User: Which surface does this minibinder cover on its target, a calcineurin-like phosphoesterase domain-containing protein from Bacillaceae?

Target: MLFQTFSLRHFHVNAASIQRPIVHLRILETTDVHGNILNYDYQKGTYVNHFGLARTATLIKKARQDSLNTLLFDNGDLLQGNELMDYAAMKMTLDMDIHPMMKVMNTLGYDAATLGNHDFHYGLPFLNKAIQGANFPYVNANMYLHTDFDTFHLFNPYVILNKEVVDVNGMSHPLKVGVIGFITPYVMKWEKQALTDNICVDDIVASAEKYIPILKKQGADIIIALAHTGISLLADPYQEEQNAILPLSRVKGIDAILFGHTHVTFPDLSKFKGIPGIDNVKGTINGVPAVQAGSWGSYLGVIDLILERKNERWNILSSQSKAVPIFIKKNNHKKAAVYSDPIIKESVQDIHQKTIEYMKK

Starting binder: MTTEEKIKEFAKKEKGDAEVLVIKDDGKNVVFGLVTKKAIEKFKKGKPLYNFSAYKFNKKTGKFKKFKNPYAFIIDLVKAIAKL

Backbone model:
């Protein structure tokens, strides 16, 4: 009697100890790079320590080495912001097959990207020509074109990435990652010369409420929002319309938010202190893991998620967000913490030199 | 085999019942879209355009390349559909 009971319970305990899959998923963000591929200031004619996507690339490589399950996204405002981008826009209208920023992003292995307001600066035809060269999808769910006869999205509203993730025991599992993009409606004010009267930008929250249920119905296991908008620091309608991260974080079904537009870092212990719903230590907004990676390639945004598969569903057990600088601050000086990636440097060396030469004329 | 015949053969393999919509032919490359007849029919009835893809055919190498962002051609495709 006692020996039989112990044996049966021990047998059930061993069968019940089949581990639920636990996955560490690392999500990386760049945002608001504004053409700063190299750590070079074209106006001063000097190399610098505190910006440049080629240095961010070294952080991306290190972040990938530290995790088997890594995704990389860009949050927009890439194609305008410095003399390199102006020069590329001049040459793109003539002979260039692949925009230098797209060439760099293709090399770095981005999984998806969204549009920022200044990506429209050289016009929609130029933007469309630039993204033709991308080997990763662009997404935006809240921009439309209206004609006399029809209404259609200017960009793919979302994608589902079919990933294989490795659990802590080395076993592979499928993970369907829904990725949805949004842009501040204030793009219509910032870039009105580049955008026609028949382009419309819907409210971000309304667009998210429309599409998040669709992504779930299509089998997305987790949903990542790429939102080119910020956190409103003032309770006024102007800021709240332009900067919709707080209300977006209250839309059910979003598992992570990557954001930008305002060129600041999140989490940030001082800038967002005392705002209800923001956890500056964990890096969550109304309980949603979030990150903003500053600007100009000066930071890599990182969200680390611990996922558990239970009852055919993936749940977030824990998260941590951080914005990792490419520099170290000492005594009011910024020193390089990482080198520029030599593959990225080489890939744009020709157009970089041509830009410098053009600046001298 | 002509450029047009190569593209039609490719299109049949990719999307058997699809319209081939030429966007650009610059002498070296042909850029074209594939849109199913069903998707065109739904679009003309006011539904959003879905189930489309875009490709580049290199005349010299004979190779096809699928664009990752077919929405970069959405305006050209809508114009081409309107001419059907």
């Amino acid at each position: 009697m006692l020996f039989q009971t112990f044996s049966l319970r021990h047998f059930h305990v061993n069968a019940a100890s089949i581990q639920r899959p636990i996955v560490h998923l690392r999500i990386l963000e760049t945002t608001d790079v504004h053409g700063n591929i190299l750590n070079y200031d074209y106006q001063k004619g000097t190399y610098v320590n505190h910006f440049g996507l080629a240095r961010t690339a070294t952080l991306i490589k290190k972040a990938r080495q530290d995790s088997l399950n890594t995704l990389l996204f860009d949050n927009g405002d890439l194609l305008q912001g410095n003399e390199l981008m102006d020069y590329a826009a001049m040459k793109m209208t003539l002979d260039m097959d692949i925009h230098p920023m797209m060439k760099v992003m293709n090399t770095l292995g981005y999984d998806a990207a969204t549009l920022g307001n200044h990506d429209f600066h050289y016009g929609l035809p130029f933007l469309n020509k630039a993204i033709q060269g991308a080997n990763f999808p662009y997404v935006n769910a809240n921009m439309y074109l209206h004609t006399d006869f029809d209404t259609f999205h200017l960009f793919n509203p979302y994608v589902i990435l079919n990933k294989e993730v490795v659990d802590v025991n080395g076993m592979s599992h499928p993970l369907k990652v829904g990725v949805i993009g949004f842009i501040t409606p204030y793009v219509m004010k910032w870039e009105k010369q580049a955008l026609t009267d028949n382009i419309c930008v819907d409210d971000i929250v309304a667009s998210a409420e429309k599409y998040i249920p669709i992504l779930k119905k299509q089998g997305a296991d987790i949903i990542i929002a790429l939102a080119h908008t910020g956190i409103s620091l003032l309770a006024d309608p102007y800021q709240e319309e332009q900067n919709a991260i707080l209300p977006l974080s209250r839309v059910k079904g979003i598992d992570a938010i990557l954001f930008g537009h305002t060129h600041v870092t999140f989490p940030d212990l001082s800038k967002f202190k005392g705002i209800p719903g923001i956890d500056n230590v964990k890096g969550t907004i109304n309980g949603v893991p979030a990150v903003q990676a500053g600007s100009w390639g000066s930071y890599l945004g990182v969200i680390d998620l611990i996922l558990e598969r239970k009852n055919e569903r993936w749940n977030i057990l824990s998260s941590q967000s951080k914005a990792v600088p490419i520099f170290i601050k000492k005594n009011n000086h910024k020193k390089a913490a990482v080198y520029s990636d030599p593959i990225i440097k080489e890939s744009v060396q020709d157009i970089h030199q041509k830009t410098i030469e053009y600046m001298k004329k | 085999m002509t450029t047009e015949e190569k593209i039609k053969e490719f299109a049949k393999k990719e999307k058997g019942d699809a319209e081939v919509l030429v966007i650009k032919d610059d002498g070296k490359n042909v850029v074209f879209g594939l849109v199913t007849k069903k998707a065109i029919e739904k679009f003309k009835k006011g539904k959003p355009l879905y189930n489309f893809s875009a490709y580049k055919f290199n005349k010299k190498t004979g190779k096809f390349k699928k664009f990752k962002n077919p929405y970069a051609f959405i305006i050209d495709l809508v114009k081409a559909i309107a001419k059907l």

Expert: It covers a target helix bearing Asn128, Ile131 and Gln132, the loop from Asn135 to Tyr138, and strands and loops between Leu145 and Asn156. The binder mainly uses its third helix and the preceding loop. All structures and outcomes here are computed predictions, not laboratory measurements.

User: What does Asn69Asp do in the binder?

Expert: Asn69 hydrogen-bonds to the backbone of target Phe136 and Tyr138 and rests against Pro137 and Tyr138. The mutation is a large predicted loss. Aspartate keeps only the Tyr138 bond and Pro137 contact, and binder Lys68 leaves the target loop, though new hydrogen bonds reach target Gln132. Unlike an amide, a carboxylate cannot donate a hydrogen bond, which probably matters here.

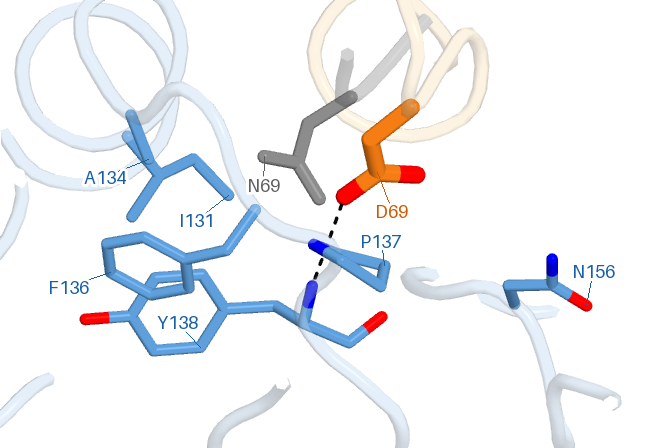
Asn69Asp beside target Phe136, Pro137 and Tyr138, with the old side chain gray, the new one orange and target residues blue. In every panel, a dashed line is a polar contact in that particular model; only those that persist from model to model count as bonds in the text.

User: And Phe67Trp?

Expert: Binder Phe67 lies against target Gln132. Tryptophan brings a large predicted loss. It still touches Gln132, so the contacts do not explain the result.

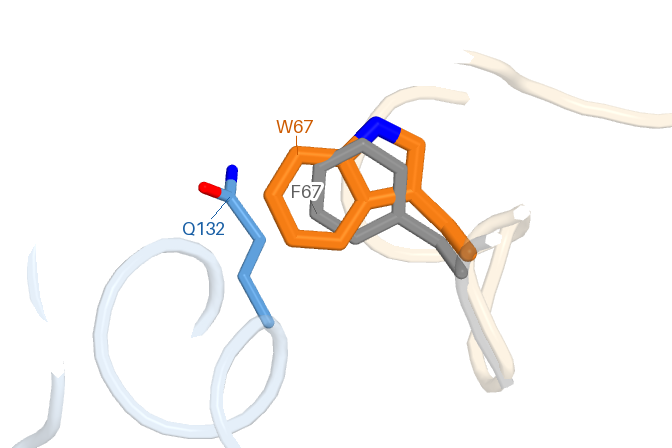
Phe67Trp beside target Gln132.

User: What about Asn69Tyr + Ile75Trp?

Expert: Binder Asn69 bonds to the target loop's backbone, while Ile75 touches target Leu145. Together they give a large predicted loss. The binder shifts, with Tyr69 lying along target Asn135 to Pro137 without the backbone bonds, and Trp75 reaching Asn128 as well as Leu145. Either bulky ring could be responsible.

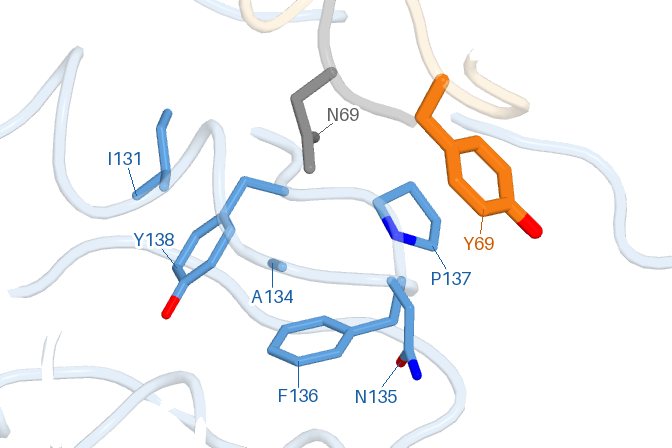
Asn69Tyr near target Asn135, Phe136, Pro137 and Tyr138.

User: How does Phe67Leu fare?

Expert: It replaces the binder ring resting on target Gln132, and the result is a predicted loss. Leucine makes no lasting target contact, and binder Ile75 loses target Leu145, although binder Tyr50 picks up target His153 and Tyr211. Leucine may lack the reach and flat face to cover the glutamine.

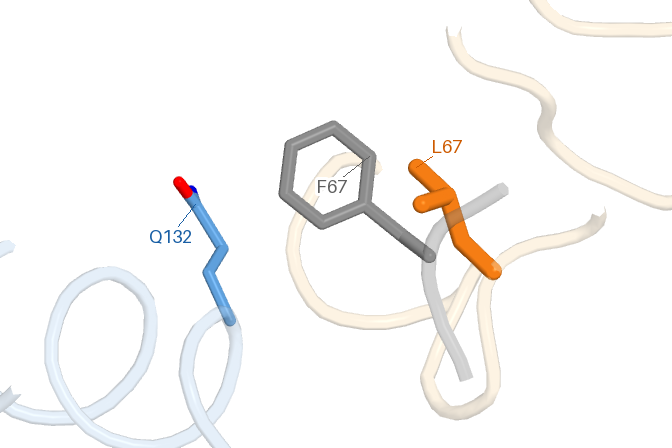
Phe67Leu with target Gln132.

User: What happens with Tyr71Thr?

Expert: Binder Tyr71 spans target His153, Leu154, Phe155 and Asn156. Threonine comes out as a predicted loss. It keeps Leu154 and Phe155 and adds a hydrogen bond to the Leu154 backbone, but gives up both ends of the stretch. That bond apparently cannot replace a broad ring.

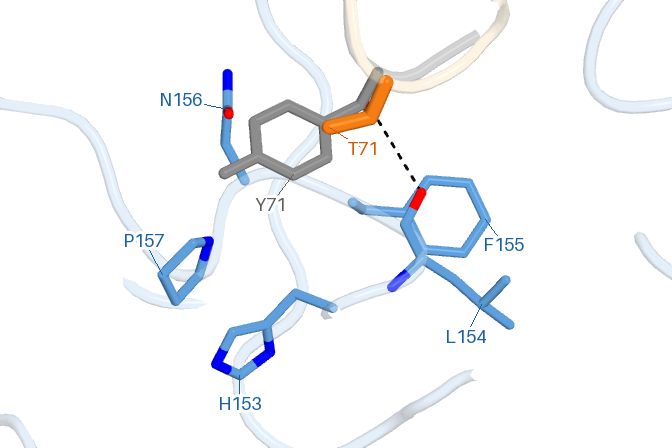
Tyr71Thr along target His153 to Pro157.

User: And Ile75Asn?

Expert: Binder Ile75 makes a nonpolar contact with target Leu145. The predicted loss is large, and the binder can no longer be placed reliably. Burying a polar amide against leucine is probably costly.

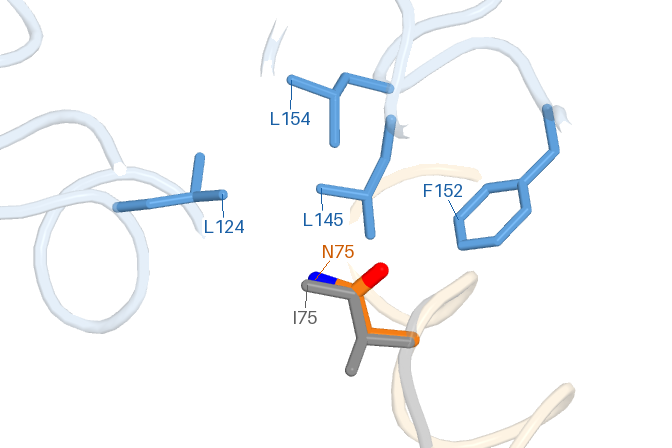
Ile75Asn overlaid on the earlier pose, near target Leu124, Leu145, Phe152 and Leu154.

User: What does Phe67Lys do?

Expert: This again replaces the binder's contact with target Gln132. A large predicted loss follows, with no dependable docking position. With tryptophan and leucine also scoring below it, phenylalanine's particular size and shape seem to matter, perhaps partly for the binder's own fold.

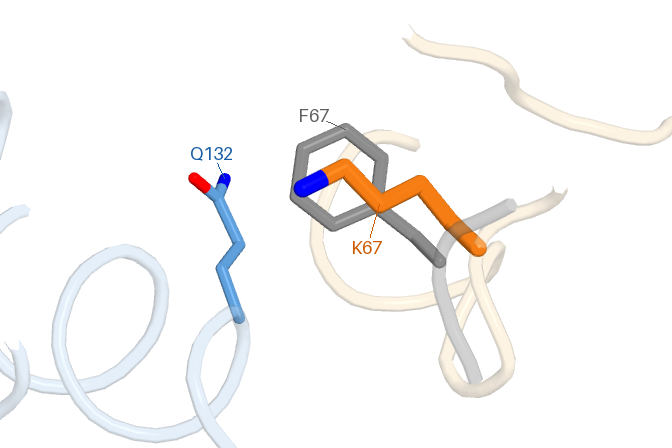
Phe67Lys near target Gln132.

User: How about Asn69His + Ile74Leu?

Expert: Binder Asn69 bonds to the backbone of target Phe136 and Tyr138, and Ile74 sits against target Phe152. The pair is a large predicted loss and leaves the binder's placement uncertain. Their effects cannot be separated, though lost backbone bonding would fit the other trials at position 69.

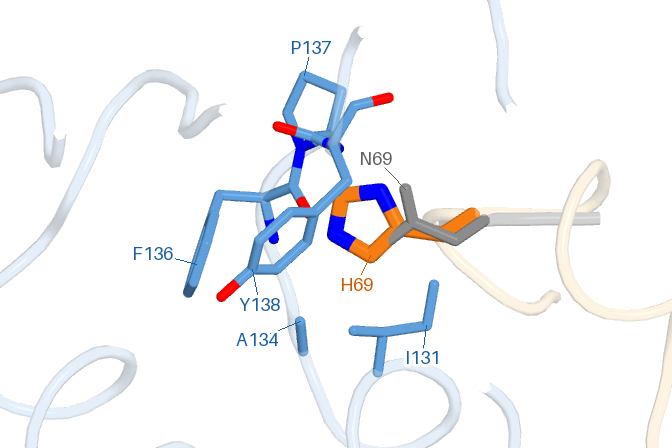
Asn69His overlaid on the earlier pose, beside target Phe136, Pro137 and Tyr138.

User: What comes of Phe73Ile?

Expert: Binder Phe73, like Phe67, leans on target Gln132. Isoleucine causes a large predicted loss, and no convincing complex emerges. A flat ring may cover the glutamine in a way that a shorter, branched side chain cannot.

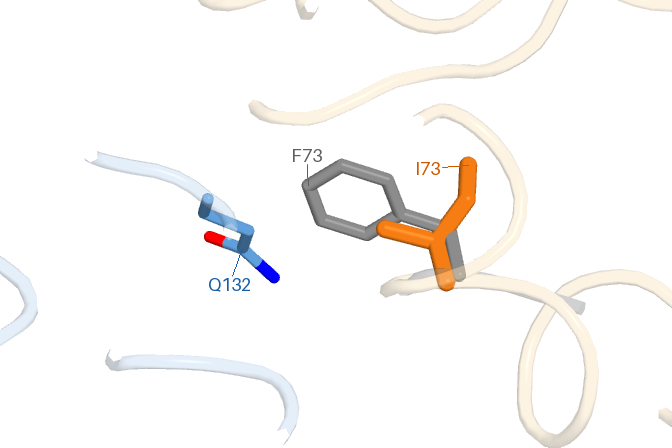
Phe73Ile near target Gln132.

User: And Tyr71Lys?

Expert: It removes the binder ring lying across target His153 to Asn156. This is a large predicted loss, with the docking unresolved. Lysine has length but, like threonine, lacks a broad face, and its charge may be poorly accommodated.

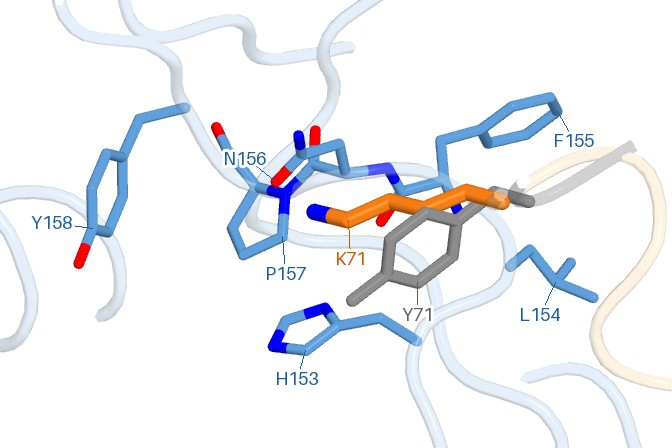
Tyr71Lys overlaid on the earlier pose, along target His153 to Tyr158.

User: What about Lys68Ala + Ala72Ser?

Expert: Binder Lys68 touches target Asn135, Phe136 and Pro137, while Ala72 sits against target Asn128 and Ile131. The pair gives a predicted gain and becomes the best design so far. Ala68 keeps Asn135 and Phe136, Ser72 adds Gln132, and binder Asn69 gains a hydrogen bond to the target Ile131 backbone. The binder loop may settle more snugly, but this trial alone cannot credit either mutation.

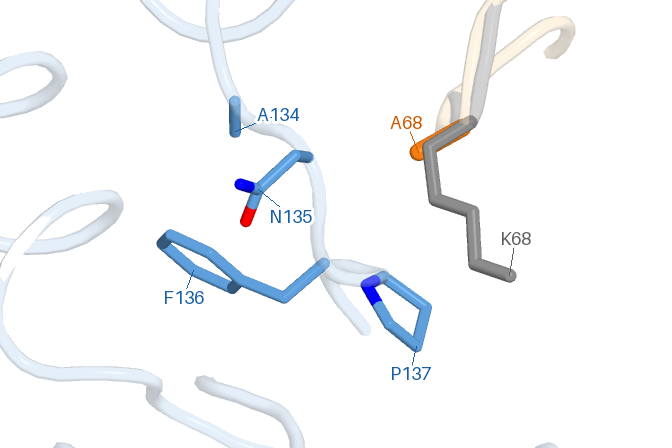
Lys68Ala beside target Ala134 to Pro137.

User: From there, what does Ala68Lys + Ala82Leu do?

Expert: Binder Ala68 touches target Asn135 and Phe136, and Ala82 has no consistent target contact. The outcome is a predicted loss against the best design so far. Lys68 touches the same residues as alanine, and Leu82 reaches target Phe149. Restoring lysine may be the cost, but leucine could also contribute.

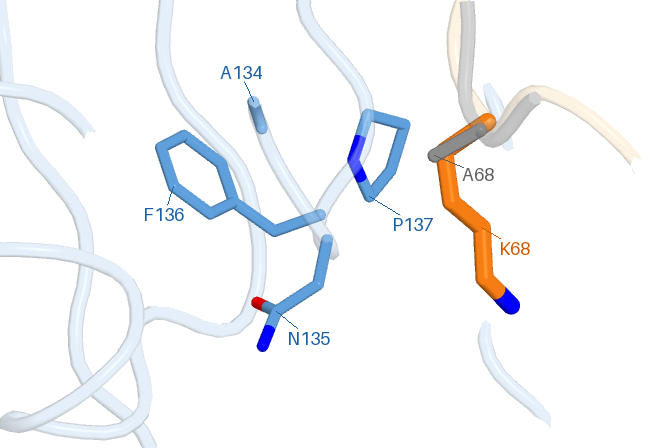
Ala68Lys beside target Ala134 to Pro137.

User: How does Asn51Asp fare?

Expert: Binder Asn51 is in a loop, with no persistent target contact. Aspartate yields a predicted gain and is carried forward with Ala68 and Ser72. It makes no lasting contact either, so the interface offers no explanation. The added negative charge might help this lysine-rich binder indirectly.

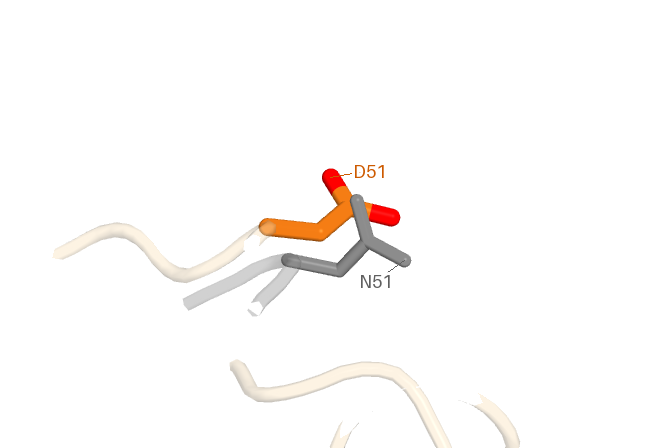
Asn51Asp, with no target residue close enough to be drawn.

User: And Val78Leu?

Expert: Binder Val78 rests on target Phe152. Lengthening it produces a predicted loss. Leucine still meets Phe152, but binder Ile74 loses that contact, and binder Phe43 moves from target Asp150 to Phe152. The larger side chain probably disrupts the packing around that ring.

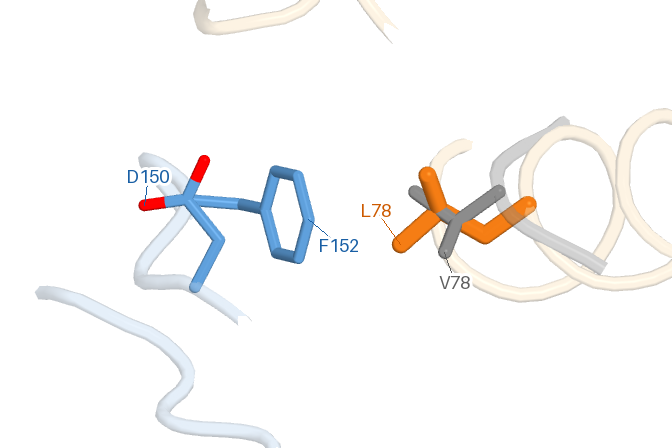
Val78Leu near target Asp150 and Phe152.

User: What happens with Ser72Ala?

Expert: Binder Ser72 touches target Asn128, Ile131 and Gln132. The prediction is essentially unchanged, so the best design so far keeps serine. Alanine retains Asn128 and Ile131 and drops Gln132. The hydroxyl thus seems dispensable, which points to Lys68Ala as the likelier source of the earlier paired gain.

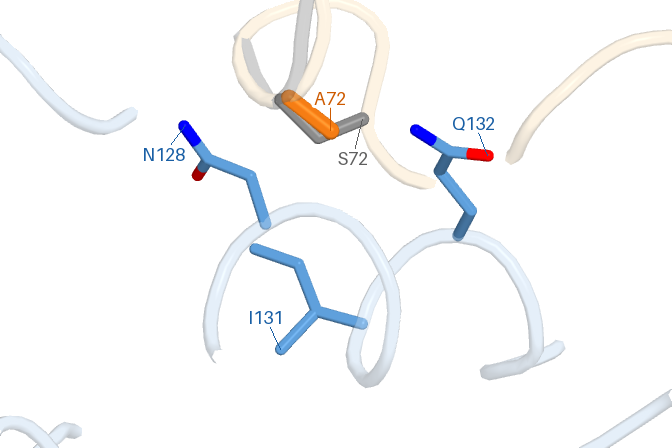
Ser72Ala beside target Asn128, Ile131 and Gln132.

User: Which design is best overall?

Expert: It carries Asn51Asp + Lys68Ala + Ala72Ser, a large predicted gain over the start, and its interface is modelled with confidence.

Final binder: MTTEEKIKEFAKKEKGDAEVLVIKDDGKNVVFGLVTKKAIEKFKKGKPLYDFSAYKFNKKTGKFKKFANPYSFIIDLVKAIAKL

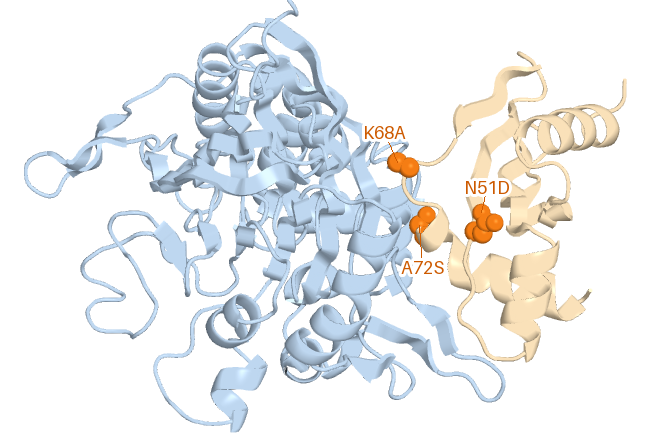
The whole final complex, with the target pale blue, the binder pale orange and side chains that differ from the start as orange spheres.

User: What does this target want from a binder?

Expert: The predictions favor asparagine at binder position 69, bonding to the backbone of target Ile131, Phe136 and Tyr138. They favor tyrosine at 71 across target His153 to Asn156, and phenylalanines at 67 and 73 against target Gln132. Around target Leu145 and Phe152, they favor the branched nonpolar set of binder Ile74, Ile75 and Val78, though Ile74 is never varied alone.

Small residues appear to suit the binder elsewhere, with alanine at 68 and either serine or alanine at 72. Aspartate at 51 helps in the predictions for unclear reasons. They disfavor aspartate at 69, lysine in place of the rings at 67 and 71, a polar amide at 75, and extra bulk at 67 or 78. Even substitutions that look conservative, such as valine to leucine, can bring a predicted loss on this surface.